Side-chain replacements in a minibinder against a molybdenum cofactor cytidylyltransferase

The site considered here, on the molybdenum cofactor cytidylyltransferase of Litchfieldia, poses a mixed chemical problem. A partner has to satisfy the backbone hydrogen-bonding groups of a strand, cover the nonpolar side chains beside it, and accommodate nearby charges of both signs. All structures and binding effects described below are computed, and none has been measured.

The target sequence, possibly one domain of the protein, is: MREGGVVGIYLAAGKSSRMGTHKLSLPFGNISLGSFALQTILSSPLKSTIIVTKTEDKLNWISPSFLSEELAFKWKIISSPNSNLGQSESLKAGLTQASFLNAQAVIIFLADQPFVSSIMIQKLFCEYKEIISVKVLEKKTDFIAASINGIIKPPIIFLSHSFPKLFTLTGDQGARSLINNGQLKGKIISFNDEKLFLDVDTEHDYNFALSNLTVKN

The starting binder, of 91 residues, is: STLLYRMLEAIDRNGREQHGATPLGIYHPPSRRDEPGDYTVFRVEAQFRDADGRDVALIFRVTFRRPPGSTSTDINDQEFESIELLERRPL

Predicted starting complex, target first:
């Protein structure tokens, strides 16, 4: 089984209407908010990550360091013209490309969750490798999801046999709705550090996230 | 990255204006090559719908140059030089 069978999907097509600016371009340490988690993802064992953007995105939030010879081959951009119809359209655009690449699984990230850590990614990958190493399976595992306080949140790995159900999502449905209603079955990896799941939706969230940078990387 | 944005805009414009093709918004990562004379060359595959309604991959060479006398190491300060279609491949 090839290590490159898992494809990252980095959802960066969300609206920033509450903040009045394109929030992914906001400064966040030495880099932009949108590049902070992406830097972690591109430094991981993932061989390929699909960045899903709005058609009108000027991409200035994407760090020029990602254009280096070492990192440029690890990511692709797709523009999602239907992203205004909801998060499900952005996810499905990424899934279409992952399917074109013959992905055995995808791992979903949100660009507004800057504190996704390499340890989180590693733990999900270790569980994925355990699942695919079992040769005599009749019972399929559909996903491996991170969680905090009993709530499933990205990052989430979906195995490719679950993709047809992901394509049924509409509007602002996230993939976790299929988990919560029992349509998908899988493994849940609990974390206890709430910082890892901090998302930036408002100016207050951004200032709070900034205060967490001074602690450490 | 402003260089990344400029690269993709040049690709979209060239596909429309020189090849009658509509961009599909799918770009494979540029493979980068530094060349003599302070040139940086990218090979970029992008997906289009051609005039006959068929989906195609267009592969471009996009060349940027560090301005003569510049001391900047920021790739975003490089200037667009040229774009050339290398290959057309059906999807």
């Amino acid at each position: 089984m090839r290590e490159g069978g898992v494809v990252g999907i980095y959802l960066a097509a969300g609206k920033s209407s509450r903040m009045g600016t394109h929030k992914l371009s906001l400064p966040f340490g030495n880099i932009s908010l949108g590049s902070f988690a992406l830097q972690t993802i591109l430094s991981s064992p993932l061989k390929s990550t699909i960045i899903v953007t709005k058609t009108e995105d000027k991409l200035n939030w994407i760090s020029p360091s990602f254009l280096s010879e070492e990192l440029a081959f690890k990511w692709k951009i797709i523009s999602s013209p239907n992203s205004n119809l909801g998060q499900s359209e952005s996810l499905k655009a990424g899934l279409t490309q992952a399917s074109f690449l013959n992905a055995q699984a995808v791992i979903i990230f949100l660009a507004d969750q800057p504190f996704v850590s390499s340890i989180m990614i590693q733990k999900l990958f270790c569980e994925y490798k355990e699942i695919i190493s079992v040769k005599v399976l009749e019972k399929k595992t559909d996903f491996i999801a991170a969680s905090i306080n009993g709530i499933i949140k990205p990052p989430i790995i979906f195995l490719s046999h679950s993709f047809p159900k992901l394509f049924t999502l509409t509007g602002d449905q996230g993939a976790r709705s299929l988990i919560n209603n029992g349509q998908l079955k899988g493994k849940i990896i609990s974390f206890n550090d709430e910082k890892l799941f901090l998302d930036v939706d408002t100016e207050h969230d951004y200032n709070f996230a900034l205060s967490n940078l001074t602690v450490k990387n | 990255s402003t260089l990344l944005y400029r690269m993709l805009e040049a690709i979209d414009r060239n596909g429309r204006e020189q090849h009658g093709a509509t961009p599909l918004g799918i770009y494979h990562p540029p493979s980068r090559r530094d060349e003599p004379g302070d040139y940086t060359v990218f090979r970029v595959e992008a997906q289009f719908r051609d005039a006959d309604g068929r989906d195609v991959a267009l592969i471009f060479r996009v060349t940027f140059r560090r301005p003569p006398g510049s001391t900047s190491t920021d790739i975003n300060d490089q200037e667009f030089e040229s774009i050339e279609l290398l290959e057309r491949r059906p999807l």

The binder pairs its first strand with the target strand around I77 and sets its first helix against the adjoining nonpolar patch. Each mutant is built on the running best, initially the starting binder, and compared with it.

1. The mutant assessed here carries L4I and L24V, and its predicted binding is weaker than that of the running best. Binder L4, in the first helix, rests among target L59, I62, L67, W75 and I77, whereas binder loop residue L24 only grazes target S79. The mutant cannot be placed reliably on the target. Branching next to the backbone may fit the nonpolar patch poorly, but the two replacements are not separated. Neither is kept.

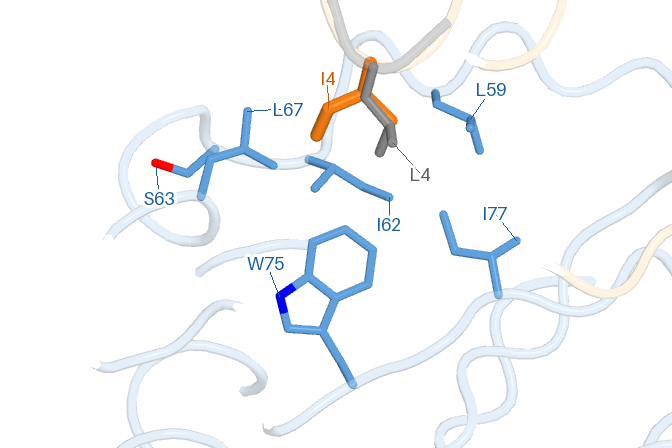
Binder replacement L4I, with the old side chain in gray, the new one in orange, and target L59, I62, L67, W75 and I77 in blue. These views use one predicted model apiece and draw its polar contacts as dashes; the text follows the consensus of the predictions, so the two can differ.

2. R32Y against the running best is roughly a tie in predicted binding. In the binder's first strand, arginine lies against target E69, while tyrosine lies against target L67 and S68. Binder P30 also gains contact with target L67, and binder L4 loses target I77. These gains and losses plausibly cancel, and R32 stays.

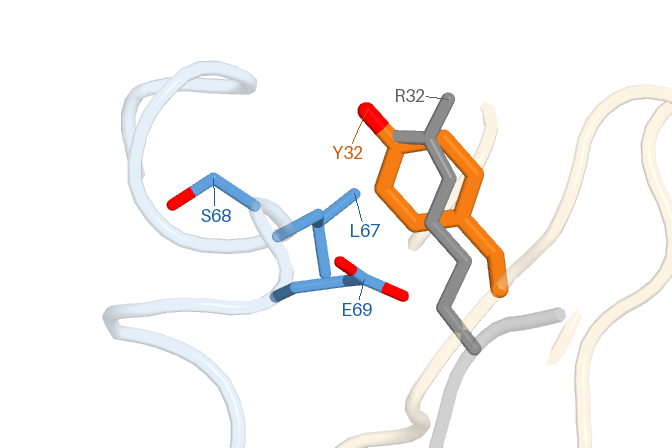
Binder replacement R32Y with target L67, S68 and E69.

3. Our model suggests that S1A with L4F severely hinders recognition of the target. Binder S1, at the amino terminus, forms main-chain hydrogen bonds with target L59 and I62, next to the patch occupied by binder L4. No dependable bound arrangement emerges for the mutant. Alanine retains the same backbone groups, so the bulky phenylalanine is the likelier cause, although it is not tested alone. Both replacements are discarded.

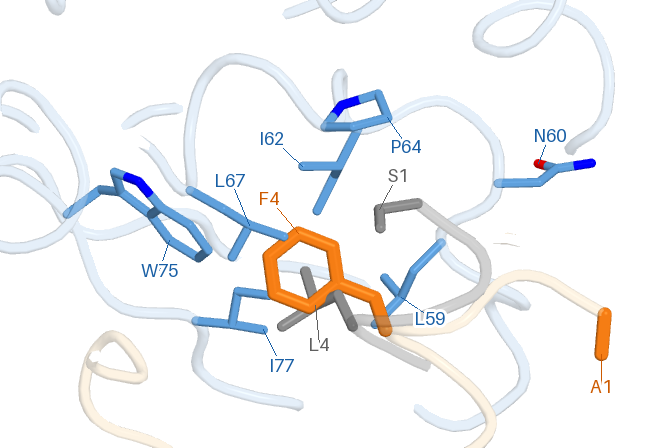
Binder replacements S1A and L4F with target L59, I62, L67, W75 and I77.

4. The mutant with I26T and Y27V is dropped, as it is predicted to bind far worse. In the binder's first strand, I26 contacts target I78 and Q97, and Y27 meets target I77 through both packing and backbone pairing. The mutant's position on the target is uncertain. Both new residues suit a strand, so the loss may instead reflect their smaller nonpolar surface, with the share of each unknown.

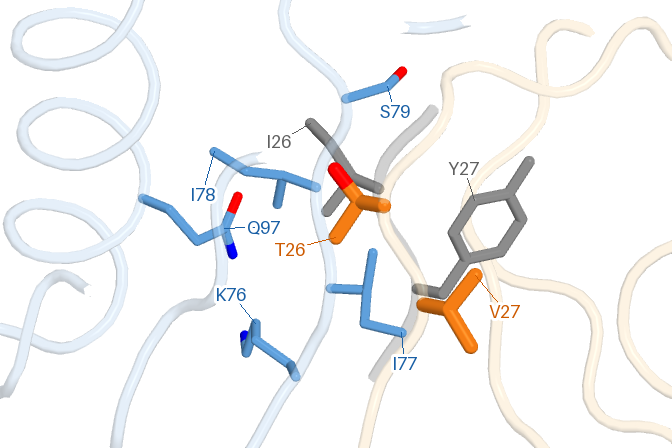
Binder replacements I26T and Y27V with target K76, I77, I78, S79 and Q97.

5. After Y5E, the computed affinity for the target is about the same. Tyrosine and glutamate at this binder helix position both lean on target K58, while binder P29 loses contact with target F73. The aromatic ring appears dispensable, yet an opposite charge beside the lysine brings no evident benefit. Y5 is retained.

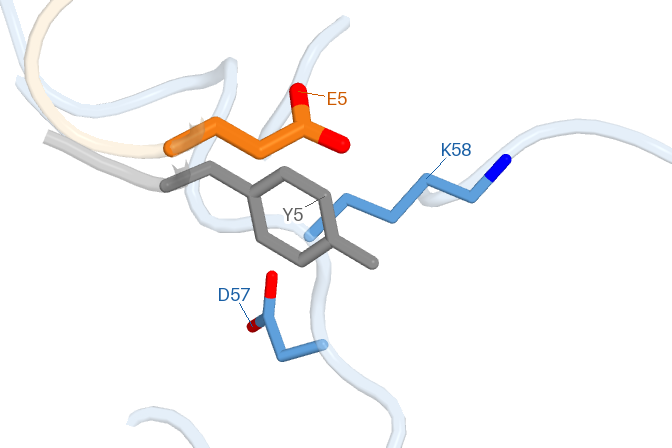
Binder replacement Y5E with target D57 and K58.

6. Here the mutant carries L4M and G25I, and its modelled binding is far weaker than that of the running best. Binder L4 occupies the nonpolar patch, and binder G25, in the loop before the first strand, pairs with the backbone of target S79. The new contacts cannot be assigned with confidence. A more flexible chain in the patch or a branched residue in the loop could be responsible, and neither is carried forward.

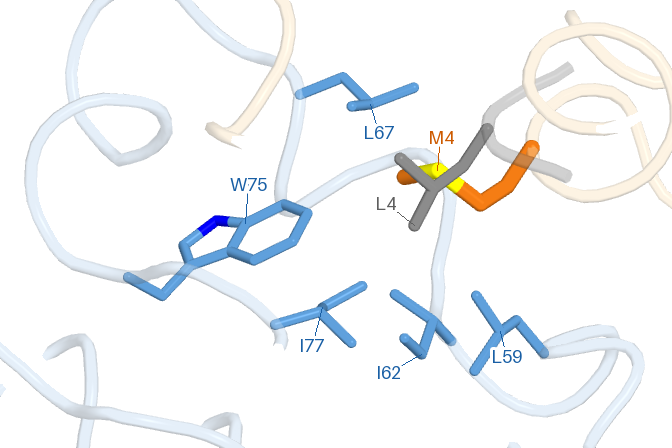
Binder replacement L4M with target L59, I62, L67, W75 and I77.

7. Between G25T and the running best, the predicted advantage in binding goes to the running best. Threonine preserves the loop's backbone pairing with target S79 and adds a side-chain hydrogen bond to that residue's backbone, while binder N76 loses contact with target P64. The extra bond may not repay the loss of glycine's conformational freedom. G25 stays.

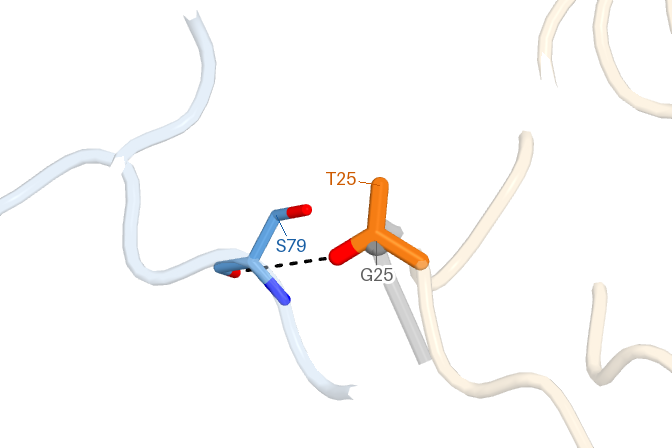
Binder replacement G25T with target S79.

8. The model indicates that G25L hinders recognition of the target. Leucine also keeps the backbone bond to target S79, and rests its side chain on that residue. Since a polar and a nonpolar replacement both add contact yet fare worse, this binder loop probably favors a conformation most accessible to glycine. The running best is unchanged.

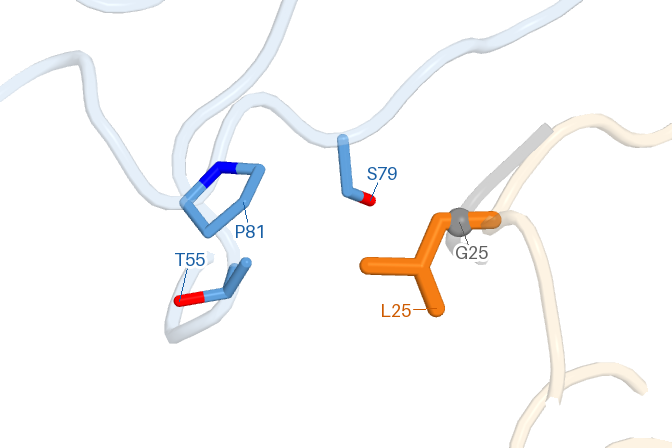
Binder replacement G25L with target T55, S79 and P81.

9. The Y5V mutant is set aside, with far worse predicted binding. The binder's tyrosine lies against target K58, but with valine no trustworthy complex is obtained. Given that glutamate is tolerated, loss of the ring is an insufficient explanation. Valine may be too short to reach the lysine, or its β-branching may unsettle the helix that carries binder L4.

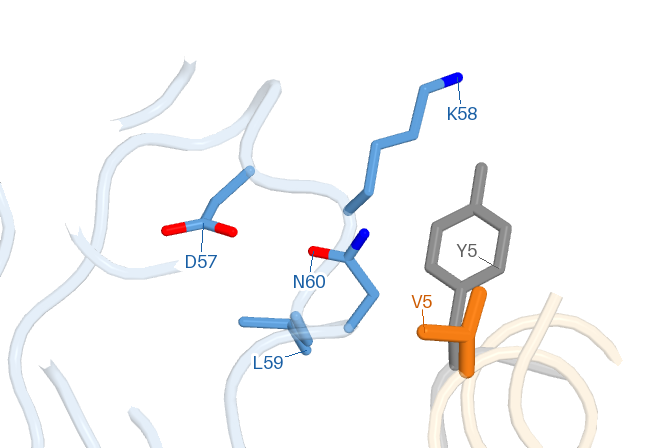
Binder replacement Y5V with target D57, K58, L59 and N60.

10. After I26Y, the predicted affinity is higher, and this mutant becomes the running best. The binder strand residue keeps its contact with target Q97 and exchanges target I78 for K76. Elsewhere, binder F42 gains target L67, while binder L4 and N76 lose target I77 and P64, respectively. The ring may offer a useful surface for the lysine's aliphatic chain.

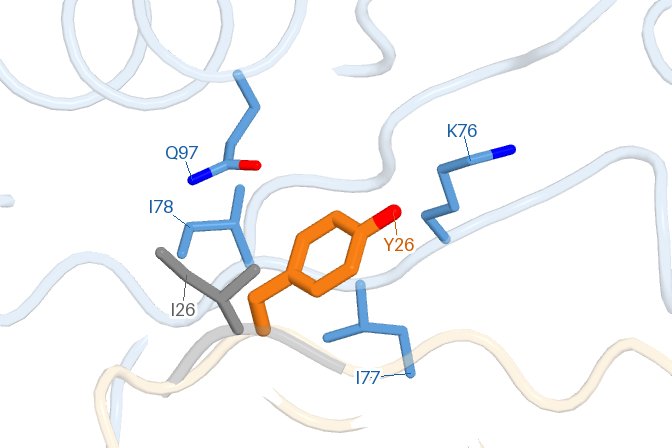
Binder replacement I26Y with target K76, I77, I78 and Q97.

11. It is R32A that is assessed here, and its expected binding is weaker than that of the running best. In this background, binder R32 only brushes target L67, S68 and E69. Alanine makes a main-chain hydrogen bond with target L67, and binder Y26 and S31 gain target I78 and E69, respectively. These added contacts do not explain the decline. R32 is kept.

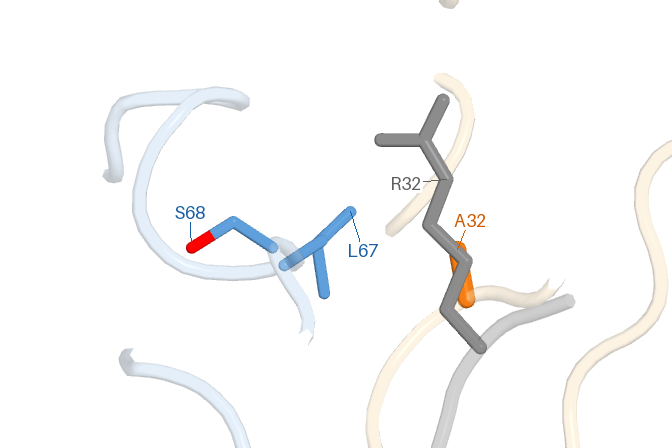
Binder replacement R32A with target L67 and S68.

12. For P30L with D34K against the running best, a large predicted binding advantage goes to the mutant, and both replacements are carried forward. Neither strand position makes much contact: binder P30 skims target A72 and F73, and leucine skims only F73. Binder D34 has no consistent partner, and lysine just reaches target E69. However, binder R32 now hydrogen-bonds to the backbone of target L67 and contacts S68, and the backbone of binder G25 gains a bond to target S79. Binder D34 lies near target E69 in the starting complex, so reversing its charge may help, but neither replacement can be credited alone.

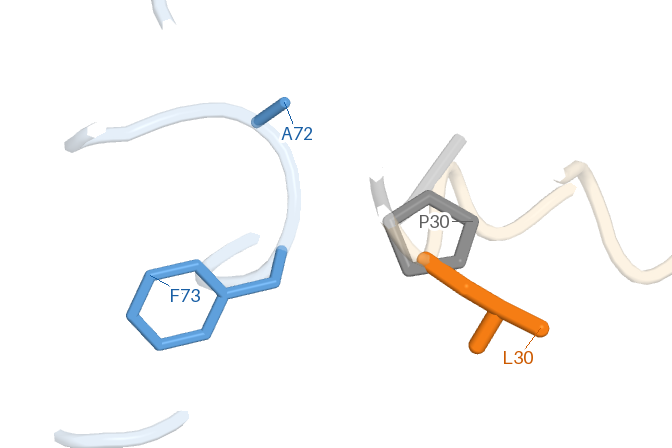
Binder replacement P30L with target A72 and F73.

13. Our model suggests that Y5T with Y26K greatly hinders recognition of the target. Binder Y5 contacts and hydrogen-bonds to target K58, while threonine keeps the contact and bonds to the K58 backbone and to target N60. Binder Y26 here covers target K76, I78 and Q97, of which lysine retains only I78. Binder H28 gains a hydrogen bond to target K76. β-Branching in the helix, lost ring packing or a positive charge near target K76 might outweigh the new bonds. Neither replacement is kept.

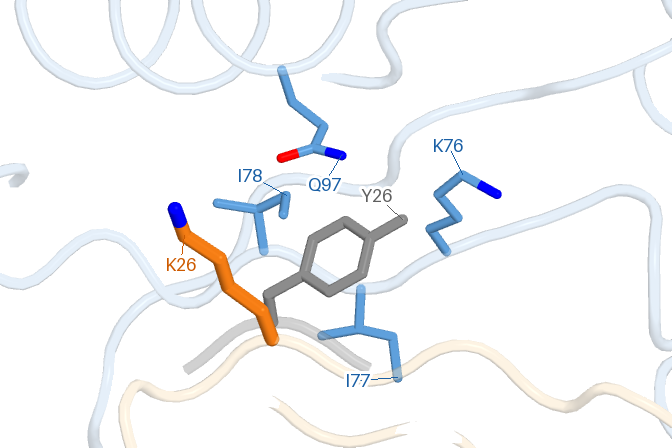
Binder replacement Y26K with target K76, I77, I78 and Q97.

14. The P29I mutant is kept as the running best, since it is predicted to bind better. Both residues sit against target A72 and W75. Binder Y5 loses its hydrogen bond to target K58, binder G25 its added bond to target S79, and binder F42 its contact with target L67. The contacts therefore do not account for the gain. Isoleucine may regularize the binder strand by supplying the backbone NH that proline lacks.

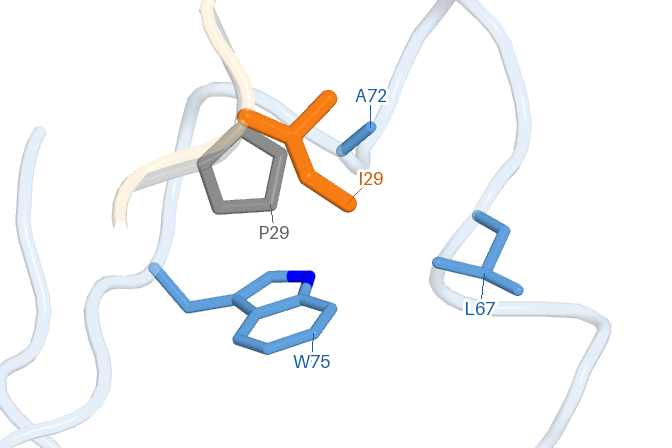
Binder replacement P29I with target L67, A72 and W75.

15. After Y26I, the modelled affinity is essentially the same. The restored isoleucine keeps target Q97 and trades target K76 for I78, while binder L4 regains target I77. The earlier advantage of tyrosine thus seems to depend on the surrounding sequence. Y26 remains.

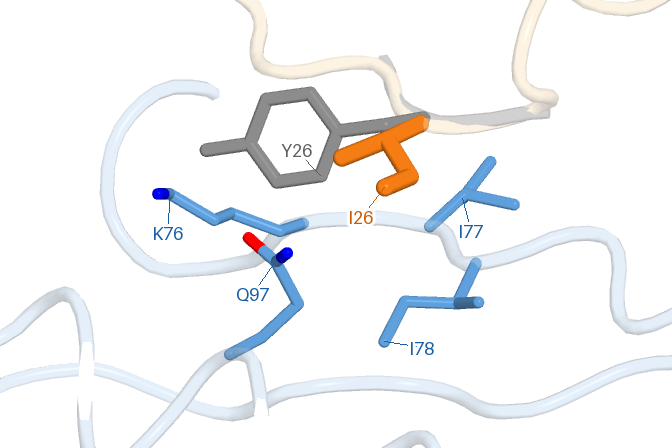
Binder replacement Y26I with target K76, I77, I78 and Q97.

The best design overall is mutant 14, which carries I26Y, P29I, P30L and D34K. It is predicted to bind far better than the starting binder, and its interface is modelled with confidence.

Its sequence is: STLLYRMLEAIDRNGREQHGATPLGYYHILSRRKEPGDYTVFRVEAQFRDADGRDVALIFRVTFRRPPGSTSTDINDQEFESIELLERRPL

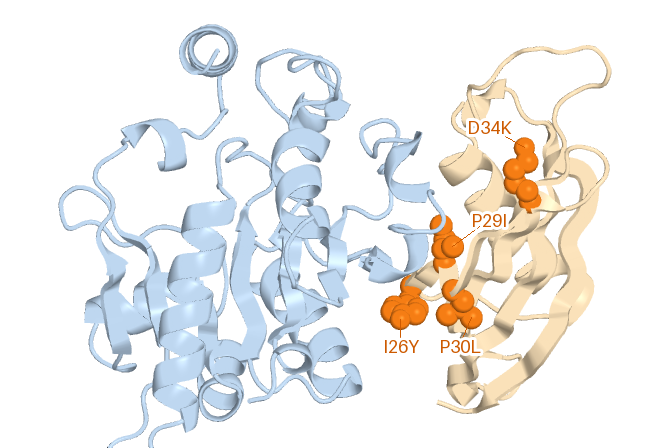
The final complex, with the target in pale blue, the binder in pale orange, and side chains that differ from the start as orange spheres.

The predictions favor a binder that pairs its backbone at G25 and Y27 with target S79 and I77, and seats L4 among target L59, I62, L67 and W75. Glycine is preferred at binder position 25. Binder L4 and Y27 are best left in place, although their replacements are tested only alongside others. Binder position 5 accepts tyrosine or glutamate against target K58, position 26 accepts tyrosine or isoleucine against target Q97, and position 29 prefers isoleucine to proline against target A72 and W75. Near the target stretch from L67 to F73, the predictions favor a large side chain such as arginine at binder position 32, and L30 and K34 as a pair. They argue against short β-branched residues at binder position 5, added bulk at 25, alanine at 32 and, less certainly, threonine or lysine at 26.